# Mutating a minibinder against a DUF2384 protein

The surface that the binder covers is mostly helical, with aromatic, aliphatic and charged side chains. It belongs to the target, a DUF2384 domain-containing protein from the Alteromonas/Salinimonas group, and the 68-residue minibinder meets it with helices 2 and 3. Every structure and binding effect described here is computed rather than measured.

Target sequence: MILANNPPAVVMKAFTWAYEELGLTSTEAAQILGISERGLRETALVGFEVASVESELQISFIKMYHLLYAMSDGDNDALLDWFNHYNPHLDVVPKQACTNLPGICYVSDYLQSLQSEPATPVPSMVTNSPLEQNEPEMVAR

Starting binder sequence: SDLEEELEALVEELVKEKPGPSNLFEVFIAVFEIIDENEDRISEAERKKLIKKMQKLILKLIKKLRAQ

Here is the predicted structure of the unmutated complex.
């Protein structure tokens, strides 16, 4: 059964897994939360209060990691390669963007846009912008 | 192990109950809750292996359900 407000200690464990799997140091993770590395270490078993700034940052970061994991089909090497290299669609290195809540949300929104597309039916290649598509067969273009 | 089997059953139940992609976060949190409750009974290597196995299982099940 999933808890309605996600227990703080559990969120902390999930956050730790996510940032370690993304290759972040504890120093970098603490910077994301806006706390010292000692502060991160001292809260490792307890976490942060529900709806705190830190908890919301943790949840947003975990969700971003989750979307990246799914996009990478669970391939950790592909996940790390994507996270650590410049992305021209985002115009940033995703790791560098994910140092604050707006950056995490920016990356997360992009990843979600990639994964909300269903299997493409043939008509979905019809473009609303000819600049982005090969010349599909059109009756009256 | 008994813990691994418990986690597999939980994952299958939760993914079946809410098969949408937004469910991934909630299922992962449930996995961490169970593992946290049993952290003193497993090594860190075993913990990491279980988490990785559950992540792959969650993704596999969601993809299977979305393909139906």
């Amino acid at each position: 059964m999933i808890l309605a407000n996600n227990p703080p200690a559990v969120v902390m464990k999930a956050f730790t897994w996510a940032y370690e799997e993304l290759g972040l140091t504890s120093t970098e993770a603490a910077q994301i939360l806006g706390i010292s590395e000692r502060g991160l270490r001292e809260t490792a078993l307890v976490g942060f209060e529900v709806a705190s700034v830190e908890s919301e940052l943790q949840i947003s970061f975990i969700k971003m990691y989750h979307l990246l994991y799914a996009m990478s089909d669970g391939d950790n090497d592909a996940l790390l390669d994507w996270f650590n290299h410049y992305n021209p669609h985002l115009d940033v290195v995703p790791k560098q963007a994910c140092t604050n809540l707006p950056g995490i949300c920016y990356v997360s929104d992009y990843l979600q846009s990639l994964q909300s597309e269903p299997a493409t039916p043939v008509p979905s290649m019809v473009t609303n912008s000819p600049l982005e598509q090969n010349e599909p067969e059109m009756v009256a273009r | 192990s008994d813990l691994e089997e418990e986690l597999e059953a939980l994952v299958e139940e939760l993914v079946k109950e809410k098969p949408g992609p937004s469910n991934l976060f909630e299922v992962f949190i449930a996995v961490f809750e169970i593992i946290d409750e049993n952290e003193d009974r497993i090594s860190e290597a075993e913990r990491k292996k279980l988490i990785k196995k559950m992540q792959k299982l969650i993704l596999k099940l969601i993809k299977k359900l979305r393909a139906q």

Each mutant is made from and compared with the current lead, the best binder design so far.

1. Problem: Binder Ile29, on helix 2, grazes target Asn6, Val10 and Ala14. Binder Lys52, on helix 3, rests on target Trp17 and forms a salt bridge with Glu21. What do I29N and K52L do together? Solution: They are predicted to be severely damaging, and the starting design stays. The mutant cannot be placed reliably on the target, so no contacts explain the result. Polar asparagine may suit its largely nonpolar surroundings poorly.

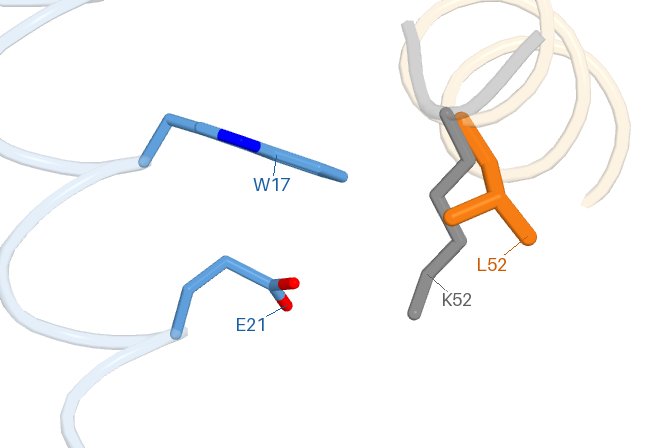
K52L, overlaid on the earlier design's pose beside target Trp17 and Glu21, with the old side chain gray, the new one orange and target residues blue. Here and below, any dashes link polar atoms that lie close in one sampled model; the text counts only contacts that most of the models share.

2. Problem: Binder Leu24, on helix 2, lies against target His66, and binder Lys48, on helix 3, against target Trp17. How do L24M and K48R fare? Solution: The mutant comes out ahead in the prediction and becomes the current lead. Both positions keep their partners. Flexible methionine or arginine's flat guanidinium group may fit an aromatic ring better, but the two effects cannot be separated.

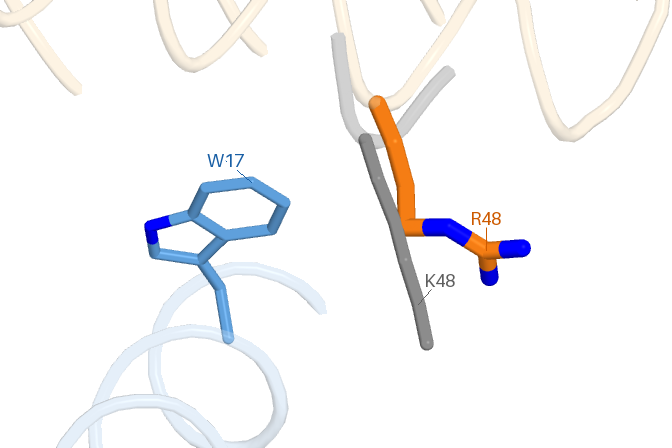
K48R beside target Trp17.

3. Problem: Binder Arg48 and Lys52 both touch target Trp17, and the lysine pairs with target Glu21. What follows from R48F and K52M? Solution: The pair is predicted to be neutral and is not kept. Both new residues touch the tryptophan, and the phenylalanine also reaches Glu21. The salt bridge disappears, which suggests that packing can suffice here.

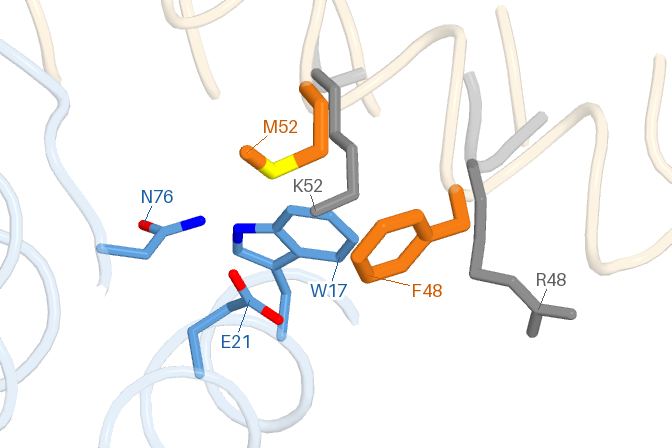
R48F and K52M with target Trp17, Glu21 and Asn76.

4. Problem: On helix 3, binder Ile51 contacts target Trp17, while binder Arg66 brushes target Gln115 and Glu117. What is the effect of I51W with R66Y? Solution: These mutations are expected to reduce affinity sharply and are dropped. The tyrosine finds no stable partner. The new tryptophan touches target Trp17, but binder Gln55 stops packing there, so the larger ring may crowd the site.

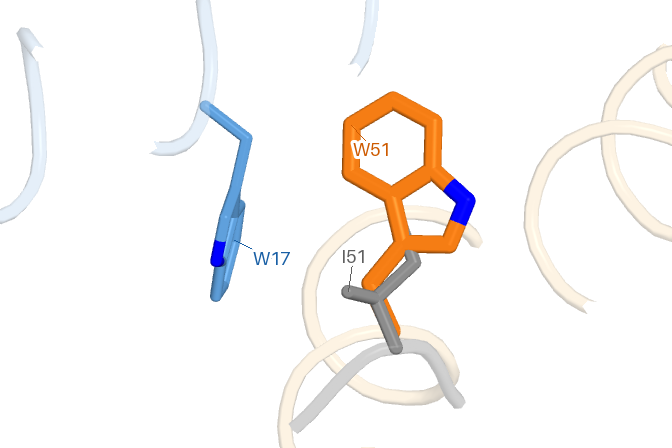
I51W next to target Trp17.

5. Problem: Binder Gln55, on helix 3, hydrogen-bonds to target Trp17 and Tyr65 and lies against both and Tyr69. Binder Arg66 skims target Gln115 and Glu117. How do Q55L and R66L compare? Solution: They are predicted to be tolerated, and the current lead stays. Binder Leu55 touches both tyrosines, Leu66 has no lasting contact, and Lys52 loses its salt bridge. Nonpolar packing may offset the missing hydrogen bonds.

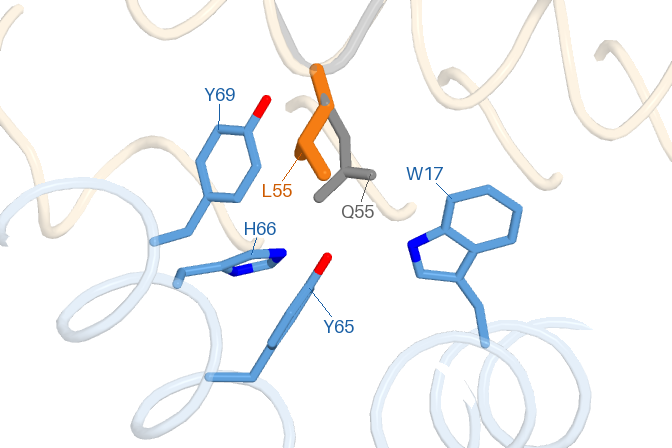
Q55L among target Trp17, Tyr65, His66 and Tyr69.

6. Problem: On helix 2, binder Phe25 sits against target Asn6, Ile59, Ile62, Lys63 and His66, and binder Glu33 against target Val10. What happens with F25K and E33R? Solution: The mutant comes out level in the prediction and is set aside. The lysine retains only target Ile59, Ile62 and Lys63. The arginine touches target Pro7 and Val10 and hydrogen-bonds to the Asn5 backbone. A loss and a gain may be cancelling.

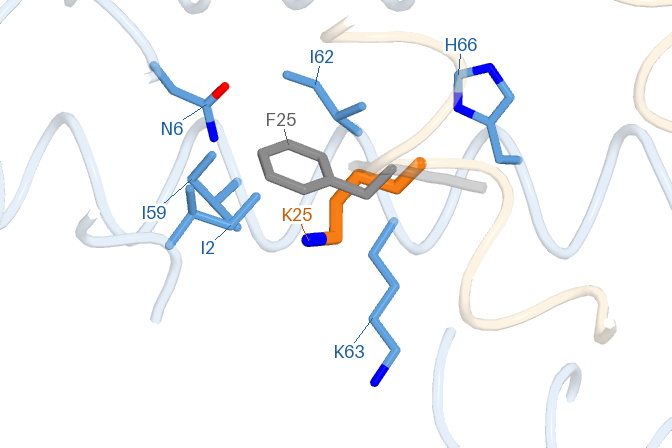
F25K with target Asn6, Ile59, Ile62, Lys63 and His66.

7. Problem: Binder Glu33 still rests on target Val10. What does E33R do alone? Solution: It is predicted to be advantageous and joins the current lead. The arginine spans target Pro7 and Val10, while binder Pro21, Ser22 and Ile29 gain contacts with target Gln115, Gln112 and Asn6, respectively. Some other contacts lapse, including the salt bridge of binder Lys52. Arginine's longer reach probably helps, and the comparison implies that F25K erases this benefit in the previous mutant.

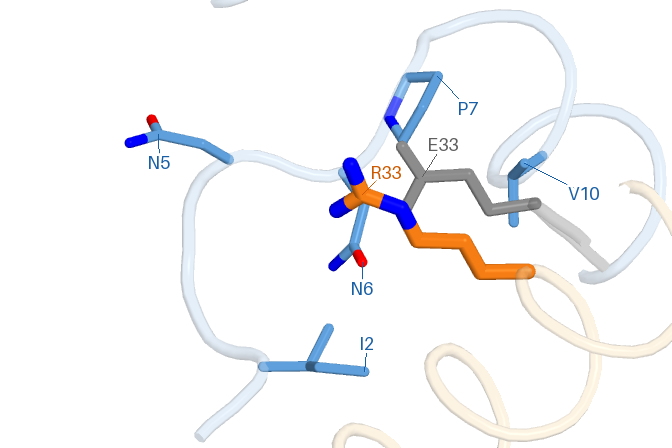
E33R near target Asn5, Asn6, Pro7 and Val10.

8. Problem: Binder Ile29 now touches target Asn6 and Ile62. Binder Gln55 lies against target Trp17 and Tyr69 and hydrogen-bonds to Tyr65 and His66. Where do I29H and Q55W leave the design? Solution: It comes out far behind in the prediction, and neither mutation is kept. The histidine hydrogen-bonds to target Asn6 but leaves Ile62, the tryptophan packs without glutamine's hydrogen bonds, and the binder shifts position. Polarity at 29, bulk at 55, or both may be responsible.

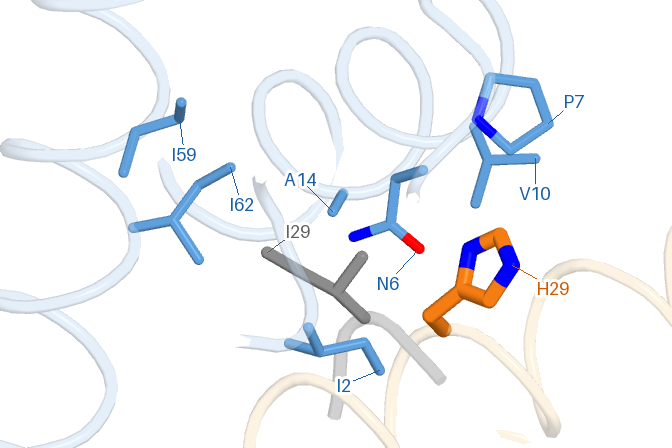
I29H amid target Asn6, Val10, Ala14 and Ile62.

9. Problem: On helix 3, binder Lys63 forms a salt bridge with target Asp73, while binder Leu65 has no regular target partner. What comes of K63S and L65I? Solution: The mutant is a poorer predicted binder and is discarded. Neither new residue engages the target steadily, and contacts elsewhere are both gained and lost. The missing charge pair is the likeliest cause, though it is not tested alone.

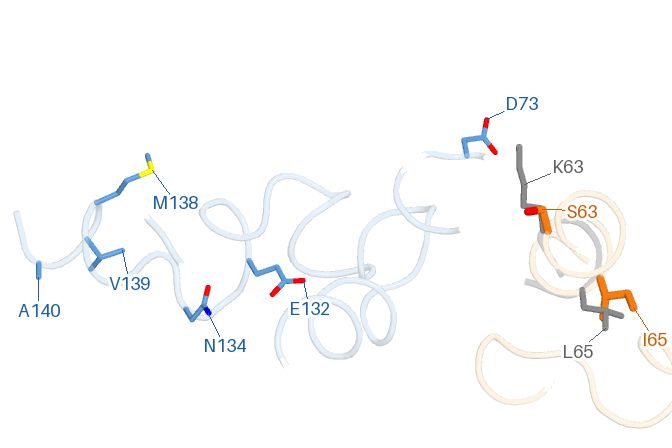
K63S and L65I, with target residues including Asp73, Glu132 and Met138.

10. Problem: On helix 2, binder Ser22 touches target Gln112, and binder Phe32 covers target Lys13, Ala14 and Trp17. How does the design respond to S22E and F32M? Solution: The pair is expected to enhance affinity and enters the current lead. The glutamate stays on Gln112, the methionine keeps Lys13 and Ala14, and binder Gln55 regains a hydrogen bond to target Trp17. A slimmer residue at 32 may give that tryptophan room, though either mutation could supply the gain.

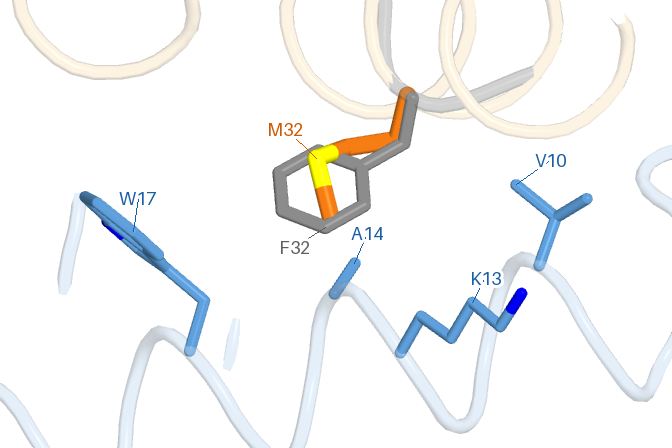
F32M with target Val10, Lys13, Ala14 and Trp17.

11. Problem: Binder Asp2, on helix 1, has no stable target contact, whereas binder Glu39, on helix 2, pairs with target Lys13. Do D2E and E39A matter? Solution: Their predicted effect is neutral, and they are not adopted. Neither new residue holds on to the target. The lost salt bridge may be dispensable because binder Asp36 pairs with the same lysine.

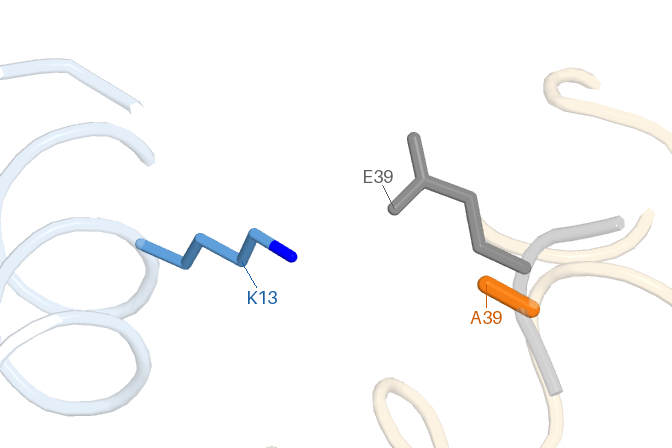
E39A beside target Lys13.

12. Problem: Binder Met24 lies against target His66 and Tyr69. Binder Arg48 rests on target Trp17 and now pairs with Glu21. What do M24R and R48A bring? Solution: They are predicted to be deleterious, so the current lead stands. The new arginine leaves both rings and hydrogen-bonds to target Gln115, while binder Pro21, Glu22 and Phe25 lose contacts. The alanine still touches Trp17 but cannot form a salt bridge. Since other mutants tolerate losing that charge, disturbed packing around position 24 seems the likelier cause.

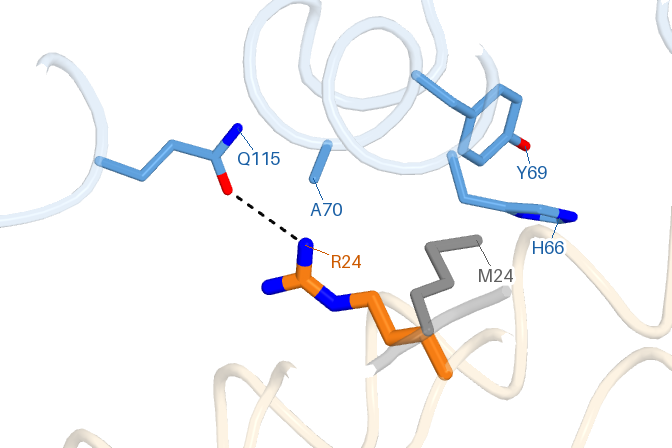
M24R with target His66, Tyr69, Ala70 and Gln115.

13. Problem: Binder Phe25 contacts target Ile62, Lys63 and His66, and binder Arg48 contacts target Trp17 and Glu21. What about F25H with R48K? Solution: The combination is predicted to be tolerated but does not replace the current lead. Histidine keeps phenylalanine's partners, suggesting that another flat ring can serve. The lysine stays on Trp17 without the salt bridge.

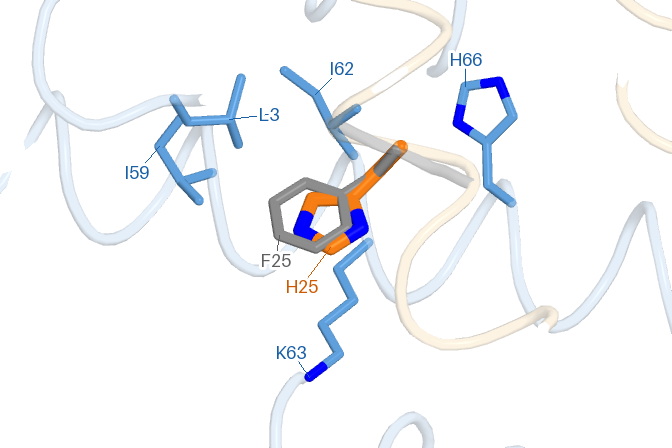
F25H near target Leu3, Ile59, Ile62, Lys63 and His66.

14. Problem: Binder Gln55 hydrogen-bonds to target Trp17, Tyr65 and His66 and packs against Trp17 and Tyr69. How does Q55M fare alone? Solution: It is expected to reduce affinity, and glutamine stays. Methionine touches target Tyr65, His66 and Tyr69 without hydrogen bonds, and binder Glu22 and Ile29 lose contacts. Leucine also lacks those bonds yet is tolerated in mutant 5, so methionine's shape or the changed surroundings probably contribute.

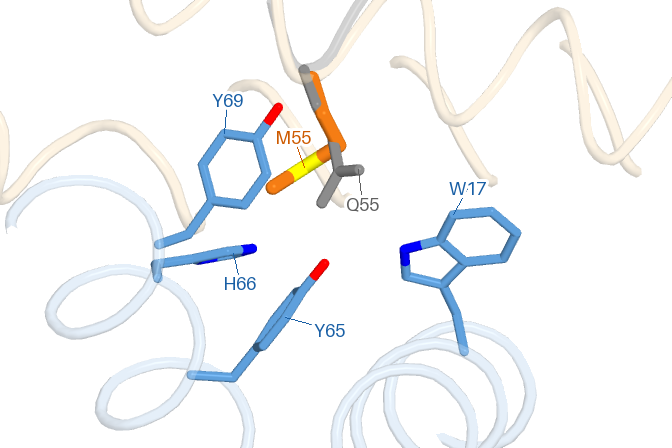
Q55M among target Trp17, Tyr65, His66 and Tyr69.

15. Problem: Binder Lys18, in a loop, grazes target Ile2, and binder Lys52 leans on target Trp17. What changes with K18A and K52R? Solution: Predicted binding is about the same, and neither is carried forward. The alanine makes no lasting contact, while the arginine keeps Trp17 and adds a salt bridge to target Glu21. That charge pair again appears to count for little.

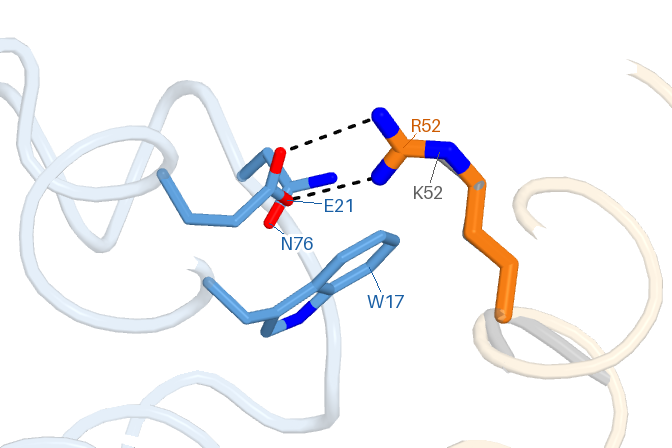
K52R with target Trp17, Glu21 and Asn76.

16. Problem: Binder Leu14, on helix 1, has no regular target partner, and binder Glu22 touches target Gln112. What results from L14R and E22K? Solution: The mutations are predicted to be neutral, leaving the current lead in place. The arginine finds no stable partner, and the lysine still touches Gln112. That uncharged neighbor seems indifferent to the sign of the charge.

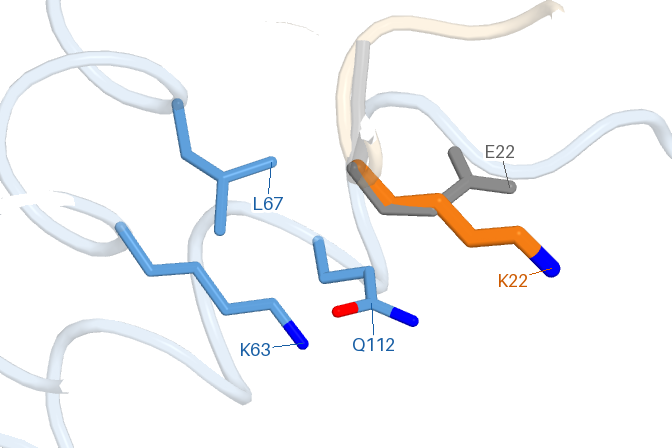
E22K near target Lys63, Leu67 and Gln112.

17. Problem: Binder Phe25 meets target Ile62, Lys63 and His66, and binder Phe28, a helical turn away, meets target Ala14, Trp17 and His66. How do F25V and F28W perform? Solution: This mutant is a much poorer predicted binder and is dropped. The valine loses His66, the tryptophan loses Ala14, and binder Gln55 no longer hydrogen-bonds to target Trp17. Too little side chain at 25, too much at 28, or both may spoil the fit.

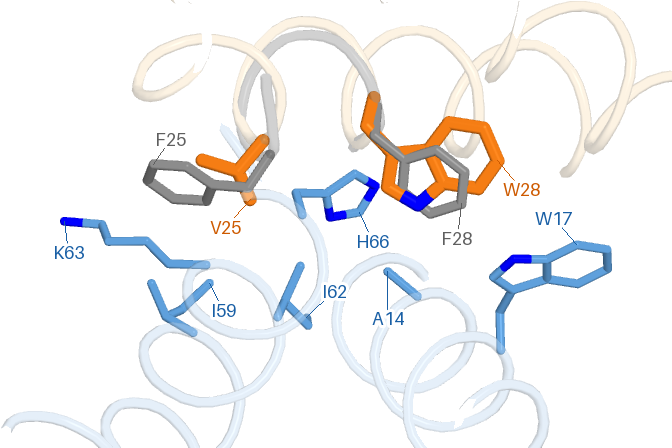
F25V and F28W with target Ala14, Trp17, Ile62, Lys63 and His66.

The best design overall is mutant 10, which carries S22E, L24M, F32M, E33R and K48R. It comes out far ahead of the start in the prediction, with a confidently modelled interface.

Final binder sequence: SDLEEELEALVEELVKEKPGPENMFEVFIAVMRIIDENEDRISEAERRKLIKKMQKLILKLIKKLRAQ

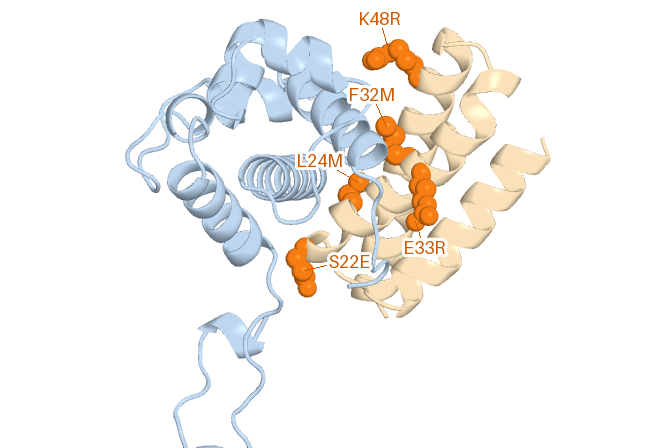
The final complex, with the target pale blue, the binder pale orange and side chains that differ from the start as orange spheres.

The predictions favor a close fit around target Trp17, Tyr65, His66 and Tyr69. The binder supplies it with nonpolar Met24, Phe28, Ile51 and Leu59, a ring at position 25, and hydrogen-bonding Gln55. Along helix 2, they favor arginine at 33, the only gain traced to a single mutation, alongside isoleucine at 29 and methionine at 32, the latter tested only with S22E. Long side chains at binder positions 48 and 52 cover target Trp17 and apparently need no charge.

Among salt bridges, binder Lys63 with target Asp73 looks worth keeping, and binder Asp36 with target Lys13 is present but untested. The changes to avoid, inferred mostly from paired mutations, are tryptophan at binder positions 28, 51 or 55, polar residues at 29, arginine at 24, lysine or valine at 25, and methionine at 55.